Q: The target is a helix-turn-helix transcriptional regulator, with the sequence MELFVSIGARLRQERERIGLSQTEFAAIADKAGVAGATRQSQSLYEKGKRMPDAGYLAVVAAAGVDVSYVLTGQRQGGVASAPTQEQDSPLTHEERALLENFRHCSPDTRAAIKATSDALAQRRRKKTG

The starting minibinder is SMKIPTEEDRRKLRAYRRAYRELKERVAAADSVEALEAILGEMEAIFDEIENSPNPPYFGRVDNQFDHLETRAEAKLAEAQQ

The predicted pose of the binder on its target:
Amino acid sequence: MELFVSIGARLRQERERIGLSQTEFAAIADKAGVAGATRQSQSLYEKGKRMPDAGYLAVVAAAGVDVSYVLTGQRQGGVASAPTQEQDSPLTHEERALLENFRHCSPDTRAAIKATSDALAQRRRKKTG
Amino acid sequence: SMKIPTEEDRRKLRAYRRAYRELKERVAAADSVEALEAILGEMEAIFDEIENSPNPPYFGRVDNQFDHLETRAEAKLAEAQQ
């Protein structure tokens, strides 16, 4: 029950990140041939009242859902072949904090931060040249 | 992708927005299982109507608003059932 609720909440988070309503999201699965793909089913998945099957998960993965994150709480960026994650994290504490702050910004603010980062990185390359 | 809305689509959107406001107030005021179940039933009918409409993406914003309100109503229902 609580595992299903956690999976459902992350599925909802991923759908909202993509920017689609439950109705629109269910329509993607329906178009791909997932049986019983309705807004009601999507709502039940997101509430942890119904566990999605592998066929559904494959379809939404193709639509951009990070299924590894949905199932485990670990982001897709953690390339799944890594044998032990705690020692081999590719990000420093500072890098993780920056990403977390970025993710909590508005879309306009995220764009500004990205542009500033790009510009500063190019300045360093230009100065070297 | 949203199709060009018909006059019927625009009229429905106005009706859904009014329904959202009314249901939001009812969810906030509700203190019984029966009241919350009635509210949830009304929202389910609205969700079905949007899903079966000729232009579902046109209603995407209000659809999301009902989705969040449904979640709030269900949380209150669970509390009332304890």

A: Every structure and binding effect discussed here is computed rather than measured.

Q: What does the binder substitution Pro56Tyr do to complex formation?

A: Complex formation is predicted to be favoured, so this candidate becomes the incumbent. At the start of the binder's third helix, proline only grazes the target's Thr23. Tyrosine rests against Thr23, Glu24 and Ala27, its broad ring probably covering surface that proline leaves exposed.

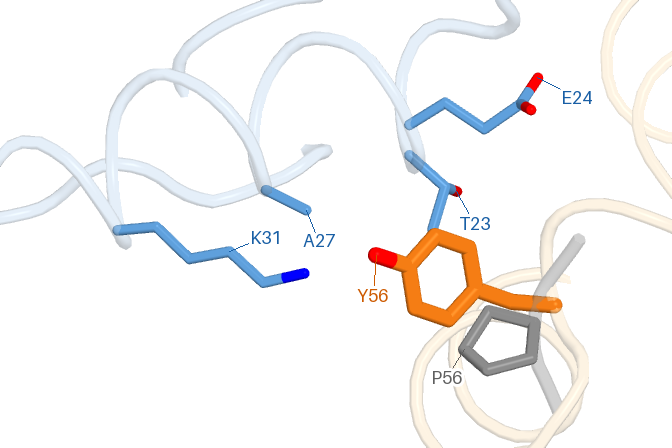
Pro56Tyr near target Thr23, Glu24 and Ala27, with the old side chain gray, the new one orange and target residues blue. Only one of the repeated predictions is pictured each time, with dashes for its possible hydrogen bonds; the text goes by what most predictions agree on, which may be fewer bonds.

Q: If the incumbent acquires Asp67Leu, which way does binding move?

A: Sharply downward, most likely, with no reliable pose. Asp67, also in the third helix, forms salt bridges with the target's Arg12 and Arg15. Leucine cannot pair with these charges, which may explain the loss.

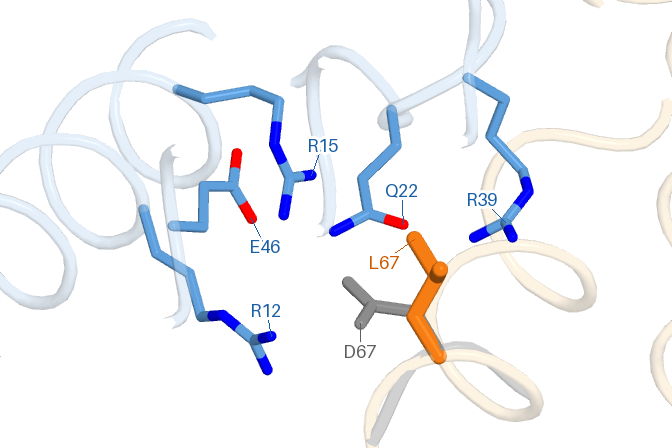
Asp67Leu overlaid on the earlier pose, near target Arg12, Arg15 and Gln22.

Q: How does Asp63Pro affect affinity?

A: Predicted affinity falls steeply, and the binder cannot be placed with confidence. Asp63 lies against the target's Ser21 and hydrogen-bonds to Thr23. Proline's side chain cannot make that bond and may also distort the third helix.

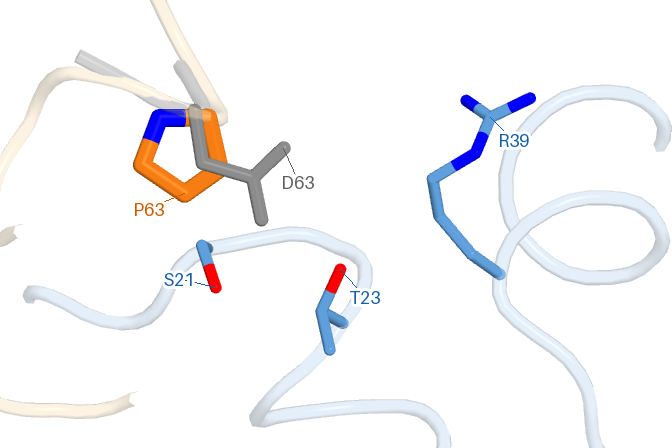
Asp63Pro overlaid on the earlier pose, near target Ser21 and Thr23.

Q: Should we expect Tyr56Asn to improve the binder?

A: No, expect a decline. Asparagine keeps the contact with the target's Thr23 but loses Glu24 and Ala27, apparently being too small to span the patch.

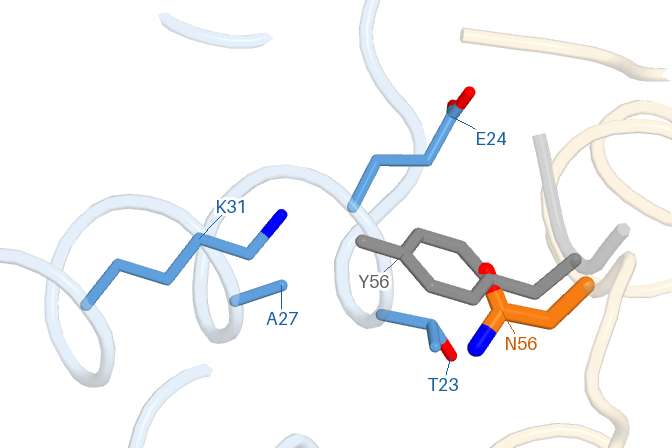
Tyr56Asn near target Thr23, Glu24 and Ala27.

Q: What is the forecast for complex formation with Glu51Asp?

A: It is predicted to be strongly disfavoured, leaving no dependable pose. From the binder's second helix, Glu51 packs against the target's Thr23 and Arg39 and hydrogen-bonds to the Arg39 backbone. Aspartate has the same charge but is one carbon shorter, so reach seems to matter.

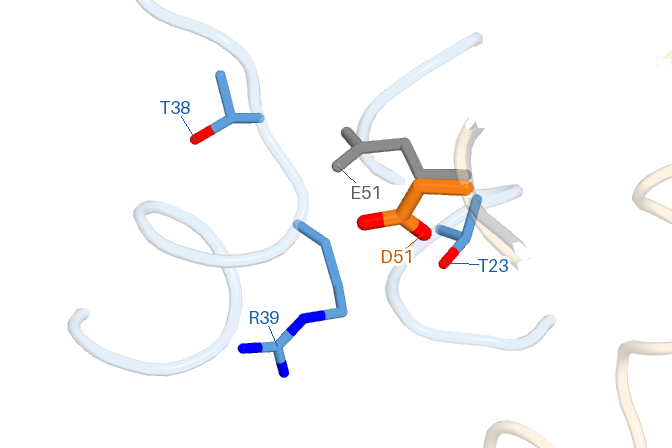
Glu51Asp overlaid on the earlier pose, near target Thr23 and Arg39.

Q: Suppose the incumbent takes Asp63Leu. Where does binding go?

A: Far down, most likely, with no convincing pose. Leucine suits a helix, yet like proline it loses the side-chain hydrogen bond to the target's Thr23. That suggests this position needs a hydrogen-bond acceptor.

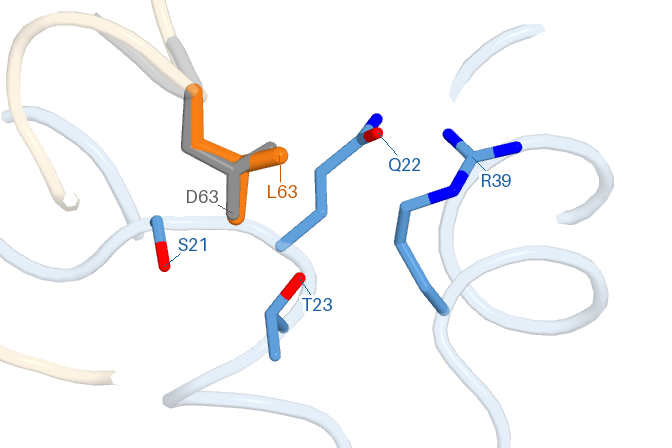
Asp63Leu overlaid on the earlier pose, near target Ser21 and Thr23.

Q: What is the effect of Tyr56Arg on affinity?

A: Computed affinity drops heavily, and no trustworthy pose emerges. A flexible, charged side chain may be a poor replacement for the ring lying across the target's Thr23, Glu24 and Ala27, even though Glu24 offers an opposite charge.

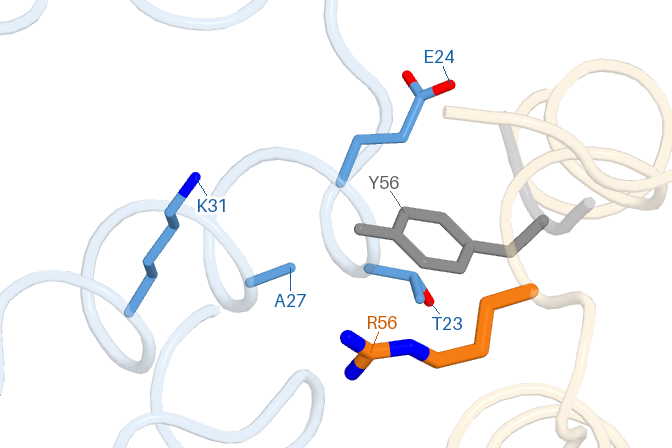
Tyr56Arg near target Thr23, Glu24, Ala27 and Lys31.

Q: Would Tyr56Met together with Glu70Lys improve the binder?

A: No, expect a large decline, with the pose uncertain. Methionine removes the ring at position 56, while lysine reverses a third-helix charge that pairs with the target's Arg39 and Lys47. Repulsion is plausible, but the two effects cannot be separated.

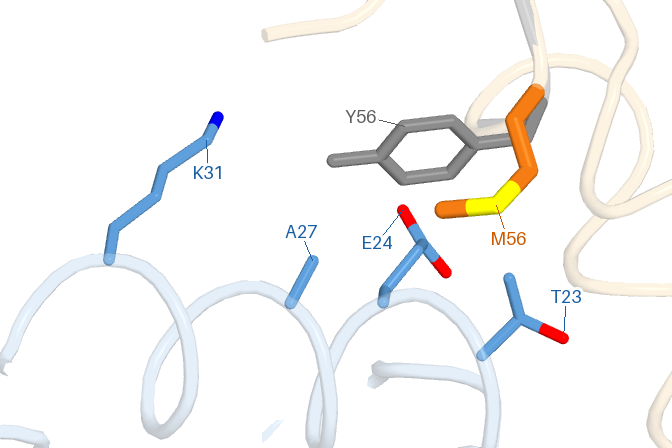
Tyr56Met overlaid on the earlier pose, near target Thr23, Glu24 and Ala27.

Q: How does complex formation respond to Asp67Glu with Thr71Tyr?

A: It is predicted to be favoured, and both substitutions enter the incumbent. Glu67 keeps the salt bridges to the target's Arg12 and Arg15 and the contact with Gln22, while remaining near the like charges of Glu16 and Glu46. One helical turn along, Tyr71 trades threonine's hydrogen bond to Arg12 for packing against Arg12 and Lys47, whose long side chains can suit an aromatic ring. The binder's Glu70 loses its bridge to Arg39. Neither substitution can be credited alone.

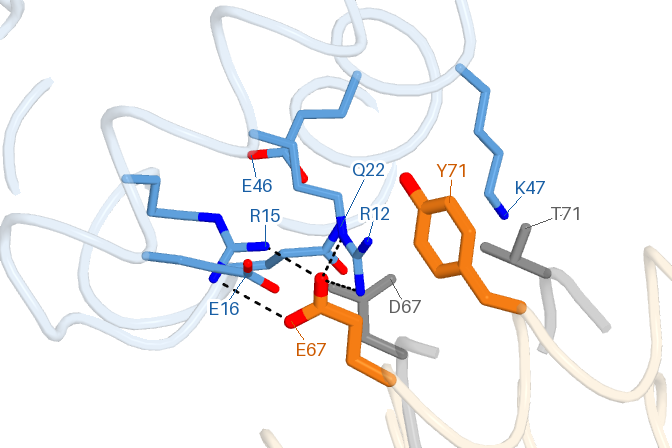
Asp67Glu and Thr71Tyr near target Arg12, Arg15, Gln22 and Lys47.

Q: If the incumbent gains His68Thr, which direction does binding take?

A: Downward, most likely. His68, in the third helix, hydrogen-bonds to the target's Glu16, whereas the shorter threonine merely brushes Arg12. The binder's Glu70 regains its bridge to Arg39, but that apparently does not compensate.

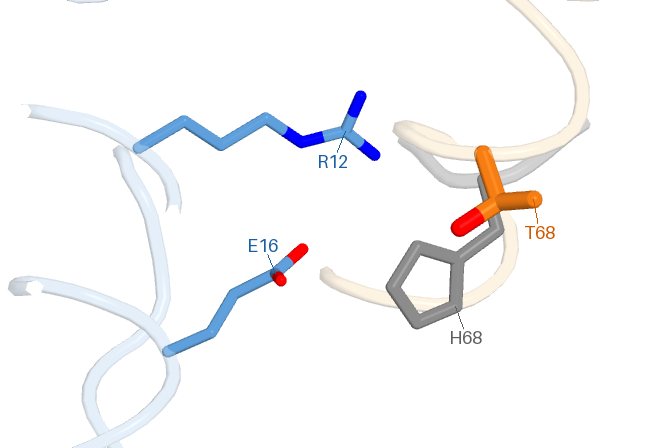
His68Thr near target Arg12 and Glu16.

Q: What happens to affinity with Asp63Glu?

A: Predicted affinity rises greatly, making this candidate the incumbent. Aspartate touches the target's Ser21 and hydrogen-bonds to Thr23. Glutamate packs against and hydrogen-bonds to both, and also bonds to the Thr23 backbone. The extra carbon probably brings the carboxylate within better reach of these donors.

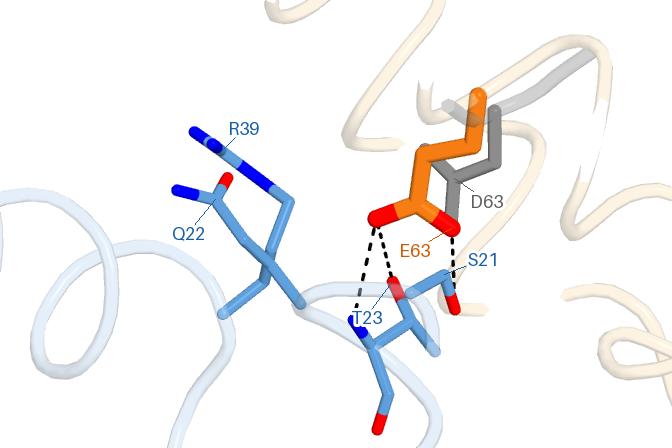
Asp63Glu near target Ser21 and Thr23.

Q: Should Glu51Lys make the binder better?

A: No, a decline is expected. Lysine only skims the target's Thr23 and Gln40, losing glutamate's packing and its bond to the Arg39 backbone. Together with the aspartate result, this suggests a need for both length and an acceptor.

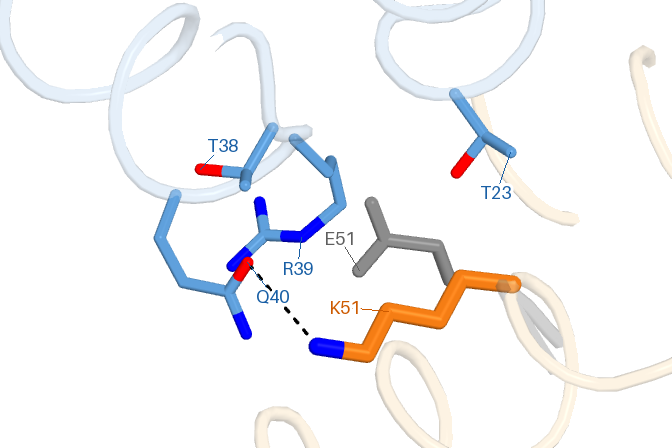
Glu51Lys near target Thr23, Arg39 and Gln40.

Q: What does Asn64Leu mean for complex formation?

A: It is predicted to be essentially unaffected, so the incumbent stays. Asn64, in the third helix, touches the target's loop residue Ser21, and leucine adds Leu20. The binder's Glu67 gains a bond to the Gln22 backbone and moves away from Glu46 but loses its bridge to Arg12, while Tyr71 loses contact with Lys47. These gains and losses may cancel.

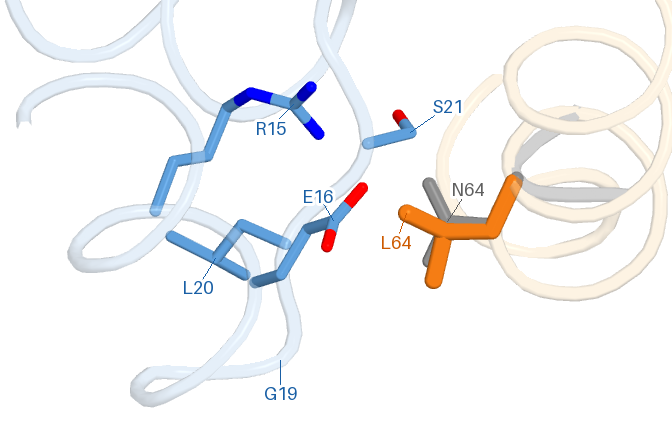
Asn64Leu near target Leu20 and Ser21, with the old binder overlaid on the new pose.

Q: With Asn64Asp in the incumbent, where does binding move?

A: Probably nowhere, and Asn64 is retained. Aspartate sits against the target's Ser21 just as asparagine does, so the position appears tolerant.

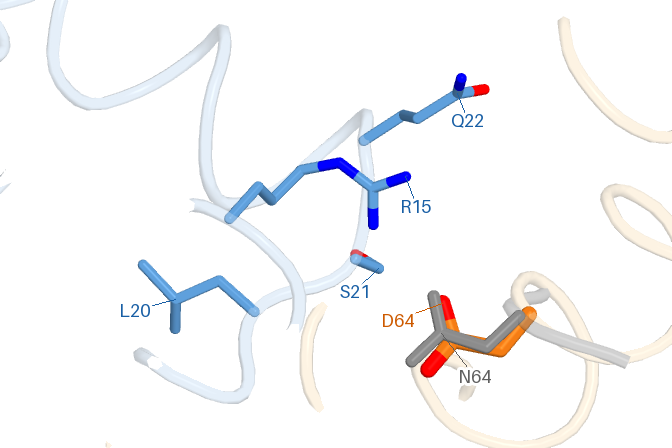
Asn64Asp near target Leu20 and Ser21.

Q: How does Glu70Tyr change affinity?

A: Predicted affinity decreases sharply, with no credible pose. Tyrosine gives up the salt bridge to the target's Lys47 and adds bulk, either of which could be responsible.

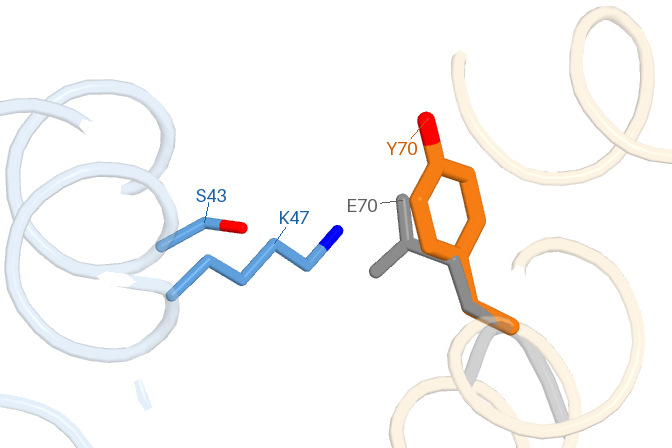
Glu70Tyr overlaid on the earlier pose, near target Ser43 and Lys47.

Q: Can we expect improvement from Glu63Arg with Glu74Tyr?

A: No, expect a steep decline and no settled pose. Arginine cannot accept Glu63's hydrogen bonds from the target's Ser21 and Thr23, and tyrosine removes another third-helix salt bridge to Lys47. The other results at position 63 make arginine a suspect, but neither substitution is isolated.

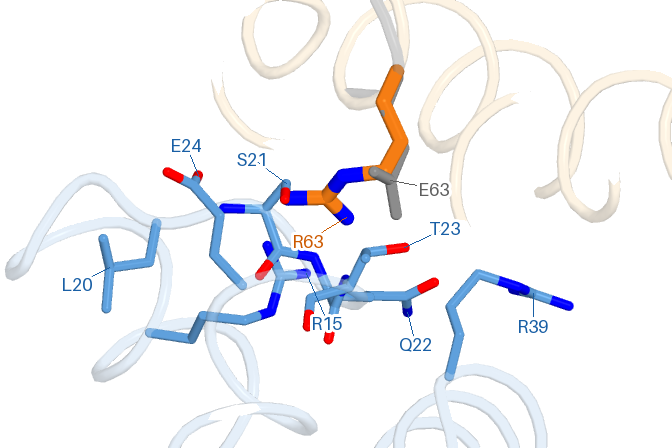
Glu63Arg overlaid on the earlier pose, near target Ser21, Thr23 and Arg39.

Q: Which design comes out best overall?

A: The one carrying Pro56Tyr, Asp63Glu, Asp67Glu and Thr71Tyr. It is predicted to bind far better than the starting design, with a confidently modelled interface, and its sequence is SMKIPTEEDRRKLRAYRRAYRELKERVAAADSVEALEAILGEMEAIFDEIENSPNYPYFGRVENQFEHLEYRAEAKLAEAQQ

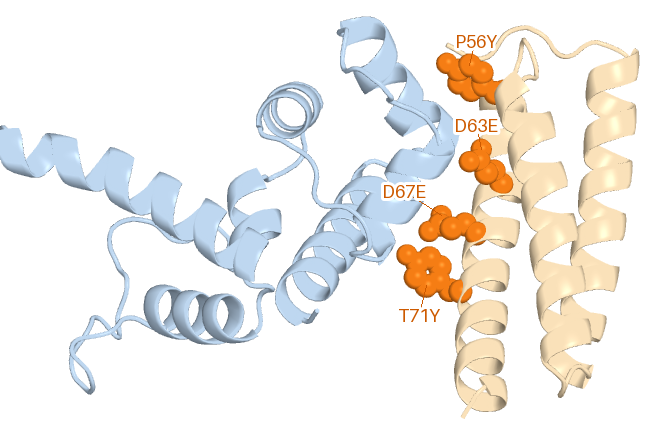
The whole final complex, with the target pale blue, the binder pale orange and side chains that differ from the start as orange spheres.

Q: What does this target want from a binder?

A: The predictions favour acidic side chains of the right length. Binder Glu63 hydrogen-bonds to the target's Ser21 and Thr23, Glu51 reaches the Arg39 backbone, an acid at 67 pairs with Arg12 and Arg15, and Glu70 pairs with Lys47. Binder Glu44 and Phe47 also meet target Arg39, and Glu74 meets Lys47, though none is varied alone.

They also favour binder Tyr56 across the target's Thr23, Glu24 and Ala27, and His68 bonded to Glu16. Tyr71, against Arg12 and Lys47, is supported only in combination with Glu67. Binder position 64 accepts asparagine, leucine or aspartate.

The predictions argue against replacing the acids at 51, 63, 67 and 70 with nonpolar, aromatic or positive side chains, shortening those at 51 or 63, or giving up the rings at 56 and 68.